Side-chain swaps in a minibinder against a DUF2147 protein

The target is a DUF2147 domain-containing protein from a Leptospiraceae bacterium.

Target sequence: MSRNKIVLLTGSLLYLLSQPLFAADPDAYMGTWLTQDGDSKITLFRCGKDTNGDGKLDNACGKITWLKEPNYPAGDQEAGKPKHDRNNPNASKRSRPIQGMFLVWGFQWDGSKWAGGNIYNPTDGKTYSCFLDLQSANKLLVRGFVGVSFLGKTVYWSR

Starting binder sequence: VDSFLSFLFGDDDDDGEGSVSFKTMKKAAANGVKTPEDAKAVFSEEELEEMARAEEEFRKEQAEQ

Modelled complex:
């Protein structure tokens, strides 16, 4: 075996060893996650276009698929009614149910995590920048922020 | 206070390391802060020090992952 062939094999092995073996799987994020306080579940899925033609959509999105308390409690002005997007700044959108709505969307895979996305907060009716960073098979870091990533808050979702 | 929405931002009393308060995030959004230079025009020196501490903590946490 020539020294040149050994060098090429060594170079290829170093390239293969520099690839993440377990940490950077964009599809490992998909599925249903329990929010940090246990009040809801968010189902993540591929969305957008398939620009690569590989049969996988480019982006990640998430919908609220379960609420622990789907109806407004006693004492609320709308007690017993299903929760809806009543704080939305657009009056025509306020009747939309919370359950089944998009919560997060527009994420792009950056090689290590789902970044460049959006998160909507139905409490204040505002949309924030967001990224998702899978910590383990059962722990998902979710960070919402304004402008720069350090002007933000982090929560963890579990499954 | 709407408890079903704490999954995003929680109460301000529950802020973790590397987080700024909800009040700070809402002020930044209302003033269209996009860059650190924008923040200098909007926030007090004390608020900017809060952000610097939060940035250091957040970057340290990310580096340890």
């Amino acid at each position: 075996m020539s020294r040149n062939k050994i060098v090429l094999l060594t170079g290829s092995l170093l390239y293969l060893l520099s690839q993440p073996l377990f940490a950077a799987d964009p599809d490992a994020y998909m599925g249903t996650w329990l929010t940090q306080d246990g009040d809801s579940k968010i189902t993540l899925f591929r969305c957008g276009k398939d620009t690569n033609g590989d049969g996988k959509l480019d982006n990640a999105c998430g919908k609220i698929t379960w609420l622990k308390e789907p109806n407004y409690p006693a004492g609320d002005q709308e007690a017993g009614k299903p929760k809806h997007d009543r704080n939305n700044p657009n009056a025509s959108k306020r009747s939309r149910p919370i359950q089944g709505m998009f919560l997060v969307w527009g994420f792009q895979w950056d090689g290590s995590k789902w970044a460049g996305g959006n998160i909507y907060n139905p409490t204040d009716g505002k949309t924030y920048s967001c990224f998702l960073d899978l910590q383990s098979a059962n722990k998902l870091l979710v960070r919402g922020f304004v402008g720069v990533s350090f002007l933000g808050k982090t929560v963890y979702w579990s499954r | 206070v709407d408890s079903f929405l704490s999954f995003l931002f929680g109460d301000d009393d529950d802020d973790g390391e590397g987080s700024v308060s909800f009040k700070t995030m809402k002020k930044a959004a209302a003033n269209g802060v996009k860059t650190p230079e924008d923040a200098k025009a909007v926030f007090s020196e004390e608020e900017l020090e809060e952000m610097a501490r939060a940035e250091e903590e957040f970057r340290k946490e990310q580096a340890e992952q």

All structures and binding outcomes here are computed predictions, with no affinity measurements behind them.

1. The first variant is S6D/F7Y, in the binder's first helix. S6 grazes target D37 and D39, while F7 rests against target T35, S40 and L103. Predicted affinity is essentially unchanged, so the starting design remains the parent sequence. D6 still grazes D37, and Y7 keeps T35 and S40 while trading L103 for target D39, I64 and L67. The old and new ring contacts may be of similar worth.

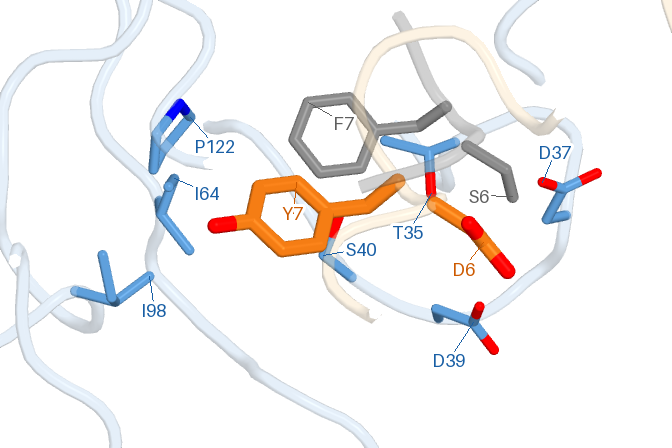
F7Y and S6D, with old side chains in gray, new ones in orange and target residues, including T35, D37, S40 and I64, in blue. Throughout, dashed lines are the polar contacts of just the one model drawn; only those that persist from model to model count as bonds in the text.

2. In S19N/M25L/E61L, binder loop residue S19 starts against target K153, hydrogen-bonded to the T154 backbone. M25, in the second helix, nestles among target Y128, F145, V146, G152 and K153; E61, in the fourth, has no stable partner. Predicted affinity stays level, and the parent sequence stands. N19 adds a hydrogen bond to target R143, while L25 loses only F145. Leucine seems an adequate hydrophobic substitute for methionine.

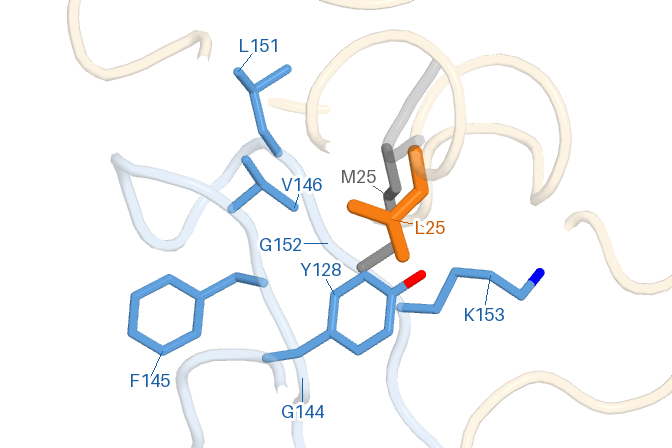
M25L among target Y128, F145, V146, G152 and K153.

3. S6R/M25I/M51F revisits binder S6, beside the target's aspartates, and M25, in the pocket around target Y128. It also replaces M51, which lies in the fourth helix against target F150 and L151. There is no clear change in predicted affinity, and the swaps are dropped. R6 finds no lasting partner despite the nearby negative charges, I25 loses F145, and F51 keeps both neighbors. The two hydrophobic sites appear to tolerate some variation in shape.

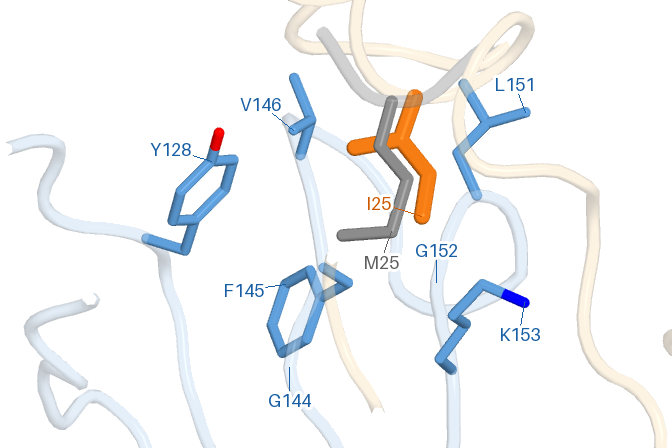
M25I with target Y128, F145, V146 and K153.

4. L5I/F7A/V33I alters binder L5, which leans on target P122 and T123, and F7, which covers target T35, S40 and L103. Binder loop residue V33 only skims target V146, G147 and L151. Predicted affinity is similar, leaving the parent sequence in place. I5 and A7 make only glancing contacts, but I33 settles on L151, and the backbones of binder D14 and G16 hydrogen-bond to target Q36 and T154. These gains may offset the missing ring.

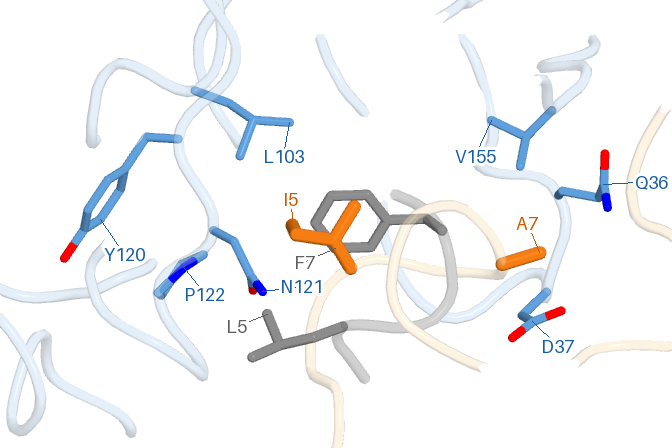
F7A and L5I near target Q36, D37, L103 and P122.

5. Next comes G10S/F58Y/E61L. Binder loop residue G10 brushes target K153, F58 in the fourth helix rests on target F131 and R143, and E61 is unengaged. The variant roughly matches the parent sequence in predicted affinity and is set aside. Y58 adds target F150 and a hydrogen bond to S149, and L61 reaches target L141, while binder M51 loses F150. Extra contacts at this end of the helix seem to count for little.

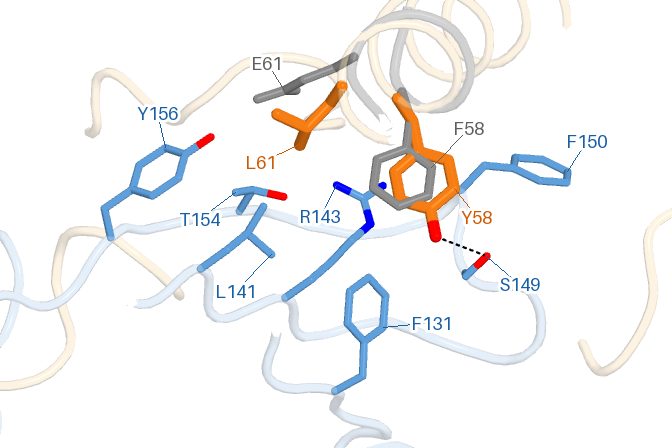
F58Y and E61L beside target F131, L141, R143, S149 and F150.

6. E55M/F58V/E61D lies wholly in the fourth helix, where E55 meets target F150, F58 meets target F131 and R143, and E61 is free. Predicted affinity holds steady, and nothing is carried forward. M55 extends to R143, while V58 and D61 have no persistent contact. Either the ring at position 58 contributes little or methionine makes up for it.

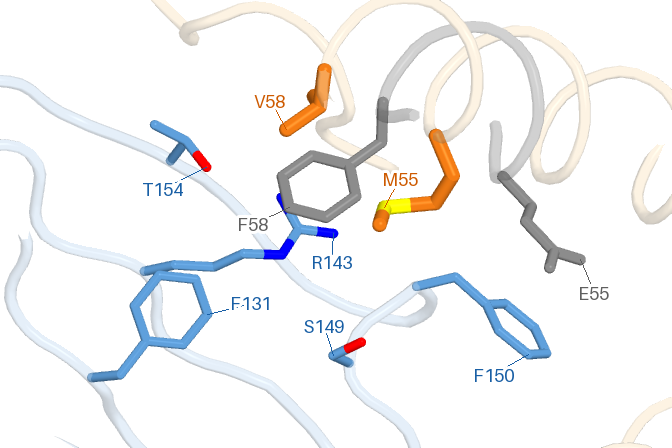
E55M and F58V with target F131, R143 and F150.

7. S19Y/F22L/M25S replaces the serine bonded to target T154, a second-helix phenylalanine that brushes target N121 and K153, and the pocket methionine. Predicted affinity is lower, and the parent sequence is retained. The binder cannot be placed reliably, so its new contacts are unknown. Small, polar serine plausibly leaves the hydrophobic pocket unfilled, though the other swaps may contribute.

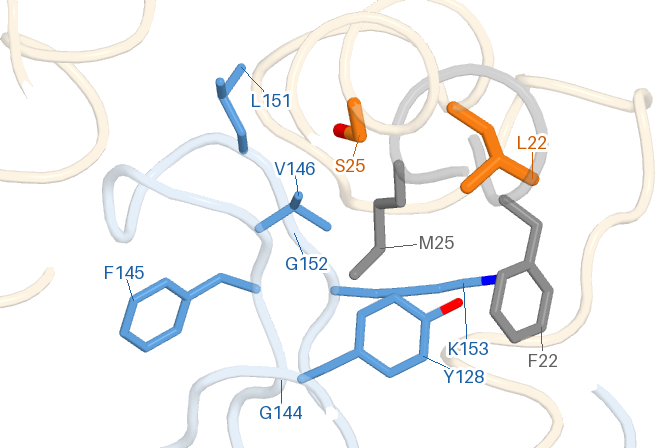
M25S and F22L, shown with target Y128, F145, V146 and K153.

8. M25F/T35V pairs another swap of the pocket methionine with one at the binder's own T35, a loop residue in slight contact with target V148. The pair gives lower predicted affinity and is discarded. No dependable bound structure emerges. Since leucine and isoleucine are tolerated at position 25, a rigid ring may be too bulky there, but T35V cannot be excluded as the cause.

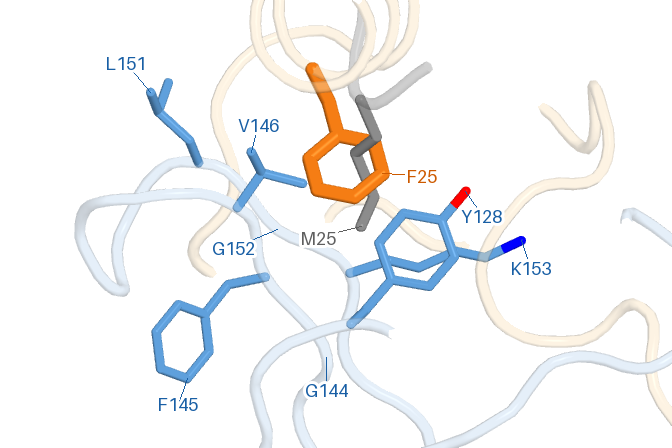
M25F, shown with target Y128, F145, V146 and G152.

9. V33G/K34A changes the loop after the binder's second helix. V33 lightly touches target V146, G147 and L151, and K34 skims target G147 and V148. Predicted affinity falls below that of the parent sequence, which stays. The binding geometry is uncertain, and such slight original contacts hardly explain the loss. Glycine may loosen the loop or remove support within the binder.

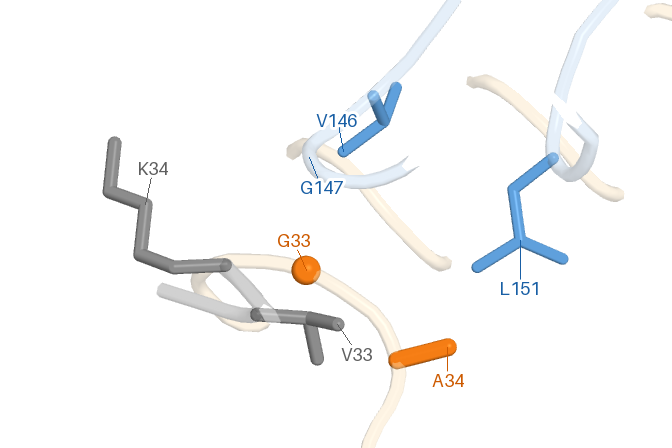
V33G and K34A, shown with target V146, G147 and L151.

10. F7W/V33M/E61F enlarges three binder residues: F7 on target T35, S40 and L103, V33 at the fringe of target L151, and the unengaged E61. With predicted affinity about the same, the parent sequence continues. W7 moves to target I119, N121 and G144, and F61 reaches target L141. Binder M25 and P36 lose target V146 and V148, respectively, so gains and losses may cancel.

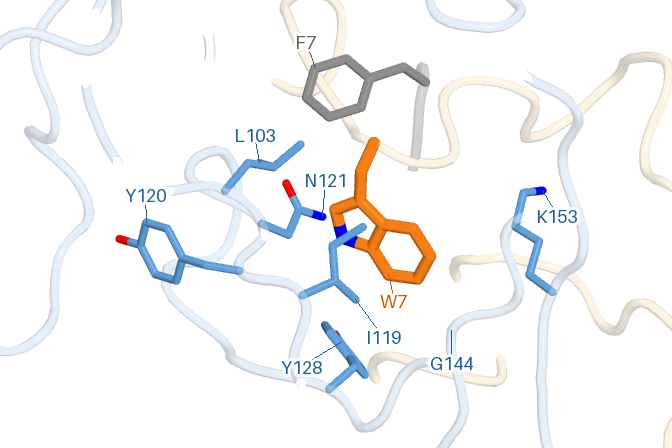
F7W near target L103, I119, N121 and G144.

11. M25L/E55D makes conservative swaps at the pocket methionine and at the glutamate lying on target F150. Neither is adopted, as predicted affinity hardly moves. D55 keeps F150, and L25 holds target V146, G152 and K153 while losing Y128 and F145. An aliphatic side chain apparently need not touch every wall of this pocket.

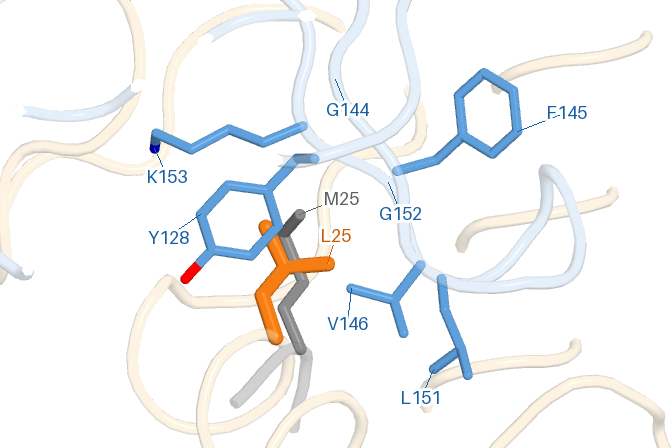
M25L beside target Y128, V146, G152 and K153.

12. F4L/M51I replaces first-helix F4, which lies against target K83 and I98, and M51, on target F150 and L151. Predicted affinity is higher, and this variant becomes the parent sequence. L4 keeps K83, and I51 keeps both partners. Backbone hydrogen bonds form from binder D14 and G16 to target Q36 and T154, although D14 also nears the like-charged target D37. Those bonds appear without benefit in variant 4, so the contacts do not readily explain the gain. One or both branched side chains may simply fit better.

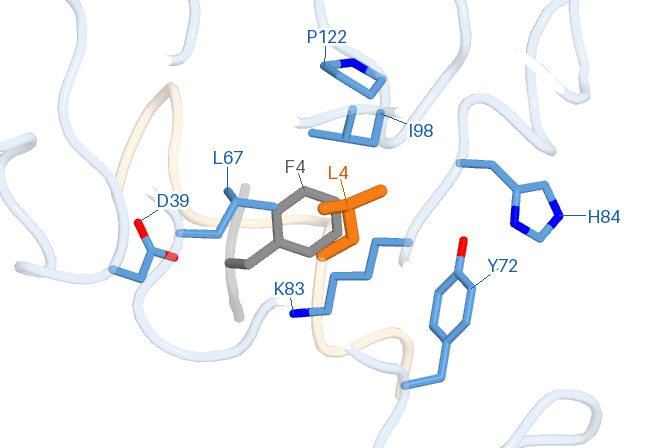
F4L with target L67, K83, I98 and P122.

13. G10S/D13N/S19N falls within the binder's long loop. G10 grazes target D37 and K153, D13 has no regular partner, and S19 contacts target K153 and T154. The result is higher predicted affinity, and all three swaps join the parent sequence. The S10 backbone hydrogen-bonds to K153, and N19 adds a bond to target R143, probably through its longer reach. N13 remains unengaged but removes a charge from a very acidic stretch. G10S and S19N each appear earlier in neutral variants, so the gain may depend on their combination, on D13N or on the changed background.

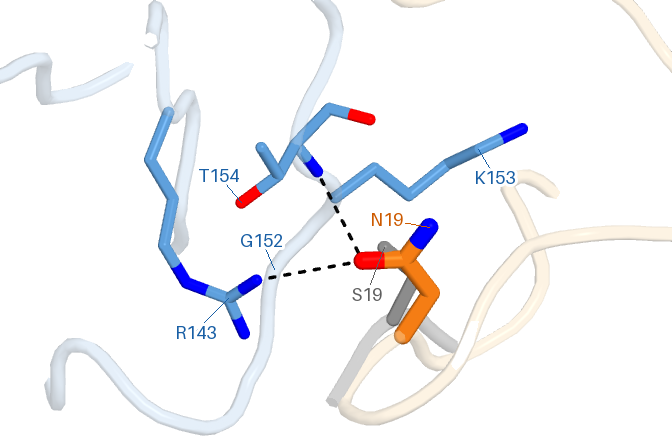
S19N alongside target R143, G152, K153 and T154.

14. L4F/V20S/F58W acts on three regions. Binder L4 now skims target D39, L67 and I98, and F58 rests on target F131, R143, S149 and F150. Loop residue V20 lies on target L151 and G152, pairing backbone to backbone with the latter. Predicted affinity is far lower, and the variant is rejected. No reliable complex is modelled. Serine may remove the hydrophobic cover that steadies the backbone pairing, though the restored F4 or bulky W58 could share responsibility.

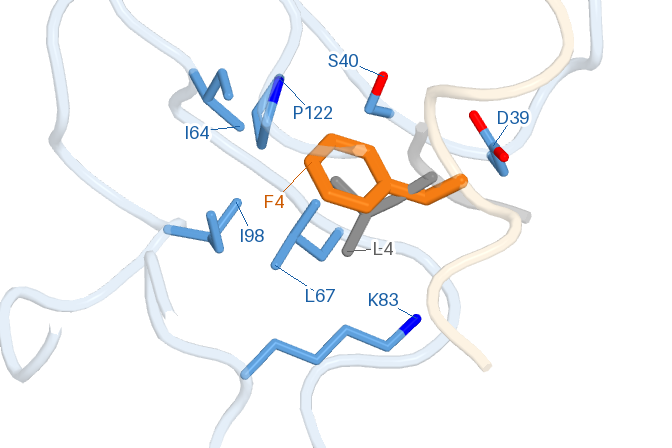
L4F, shown with target D39, L67, K83 and I98.

15. In L4Y/D12E/E55D, the old residues are the lightly engaged L4, loop residue D12 at the edge of target K153, and E55 on target F150. The parent sequence stays, because predicted affinity is lower. Y4 contacts target K83, I98 and P122, E12 has no lasting contact, and D55 keeps F150. Meanwhile, binder S10 and N19 lose their hydrogen bonds to target K153 and R143. Those losses may outweigh the ring's added packing; E55D is a less likely cause, being tolerated in variant 11.

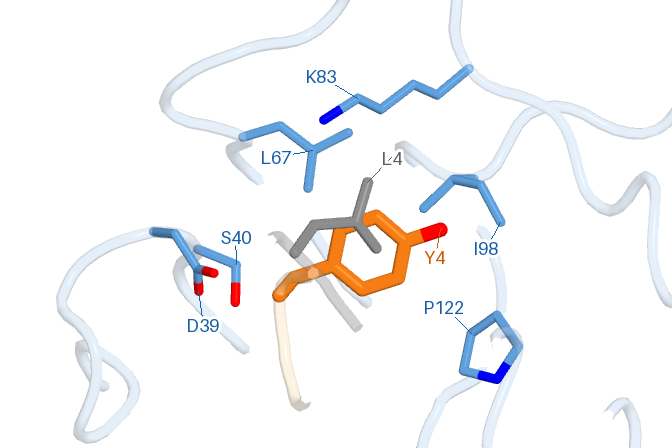
L4Y near target K83, I98 and P122.

16. F7L/L8M/F22P changes binder F7, now on target T35, L8, on target K153 and V155, and F22, on target Y128. A much lower predicted affinity rules the variant out. L7 makes only faint contacts, M8 lies against target I119, G144 and V155, and P22 loses Y128. Because even alanine is tolerated at position 7 in variant 4, suspicion falls on proline, which removes an aromatic contact and constrains the second helix's backbone. Its effect is not isolated, however.

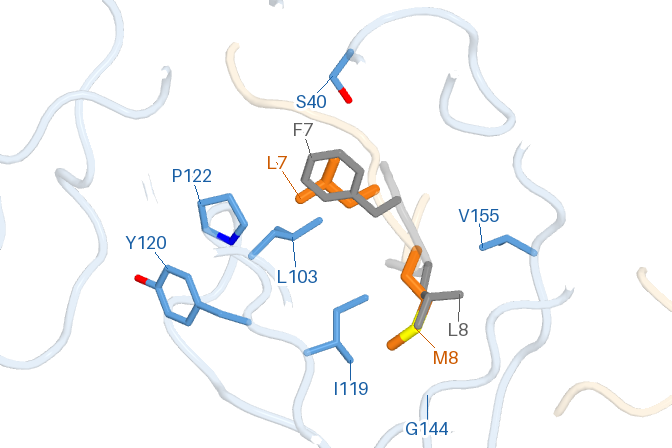
F7L and L8M with target L103, I119, G144 and V155.

17. K26R/A39I/F58Y spans three binder helices. K26 brushes target D124 and Y128, A39 in the third helix has no steady partner, and F58 contacts target F131, R143, S149 and F150. Predicted affinity is far higher, making this the new parent sequence. I39 now reaches target F150 and L151, while R26 stays peripheral and Y58 loses F131. The likeliest reason is that isoleucine buries hydrophobic loop surface beyond alanine's reach, especially as F58Y brings no evident gain in variant 5. Still, the three swaps are tested only as a group here.

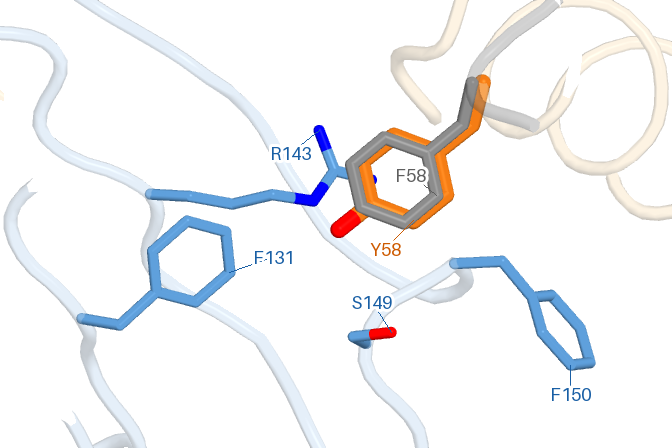
F58Y beside target F131, R143, S149 and F150.

18. M25L/A29S/A30D runs along the second helix, where M25 fills its pocket, A29 touches target V146, and A30 is unengaged. Predicted affinity is comparable, so the parent sequence is kept. L25 loses target G152, S29 shifts to target Y128, and D30 forms a salt bridge with target K126. Such a peripheral ion pair may only just repay the cost of shedding water.

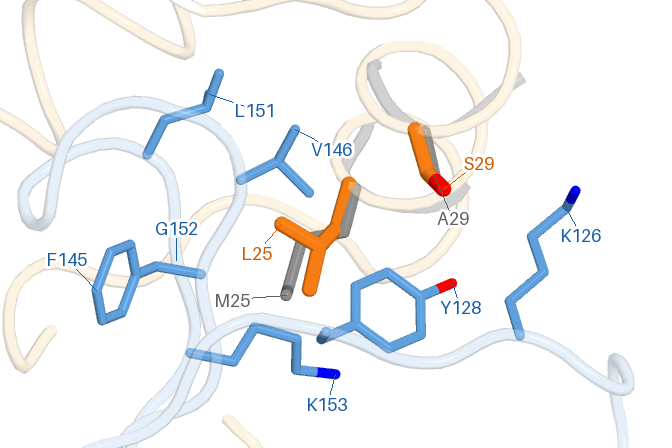
M25L and A29S near target K126, Y128, F145 and V146.

19. G18S/A28M enlarges two small binder residues. The loop backbone at G18 hydrogen-bonds to target R143, and second-helix A28 sits against target V146. Predicted affinity drops sharply, and both swaps are discarded. S18 keeps the bond and M28 adds target L151, so the local contacts do not explain the loss. Farther away, binder L4 loses target L67 and P122, F7 loses target T35, and D2 approaches the like-charged target D76. Added bulk or lost glycine flexibility may shift how the binder sits.

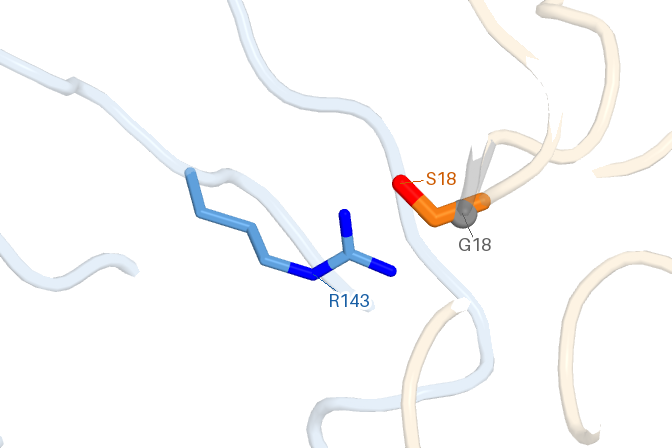
G18S next to target R143.

The best design is variant 17, which carries F4L/G10S/D13N/S19N/K26R/A39I/M51I/F58Y and has far higher predicted affinity than the start.

Final binder sequence: VDSLLSFLFSDDNDDGEGNVSFKTMRKAAANGVKTPEDIKAVFSEEELEEIARAEEEYRKEQAEQ

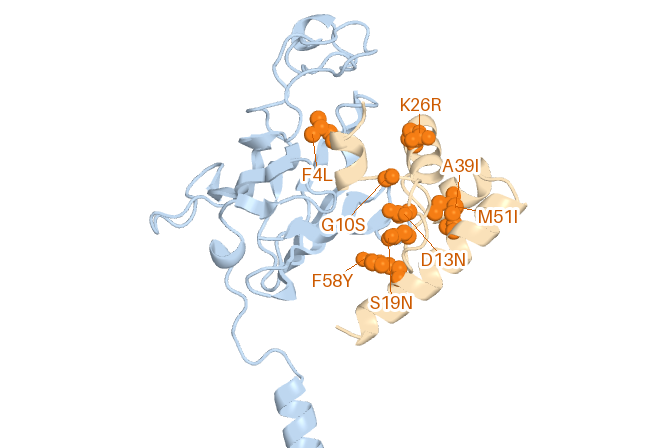
The whole final complex, with the target pale blue, the binder pale orange and side chains that differ from the start as orange spheres.

The predictions favor a binder that surrounds the target's V146 to L151 loop with nonpolar side chains. Binder I39 and I51 cover target F150 and L151, V20 adjoins L151, A28 and A29 meet V146, and P36 meets V148. Binder position 25 suits methionine or a similarly sized aliphatic residue, while binder F9 and F22 lie against target Y128.

They also favor leucine at binder position 4 and a hydrogen-bonded loop, with S10 engaging target K153, G18 and N19 engaging R143, N19 also reaching T154, and V20 pairing with G152. Binder positions 6, 7, 55, 58 and 61 are more permissive, and extra contacts there need not raise predicted affinity.

The changes to avoid, each seen only alongside other swaps, are serine at binder position 20, serine or phenylalanine at 25, proline at 22, glycine at 33, an aromatic ring at 4, and added bulk at 18 and 28.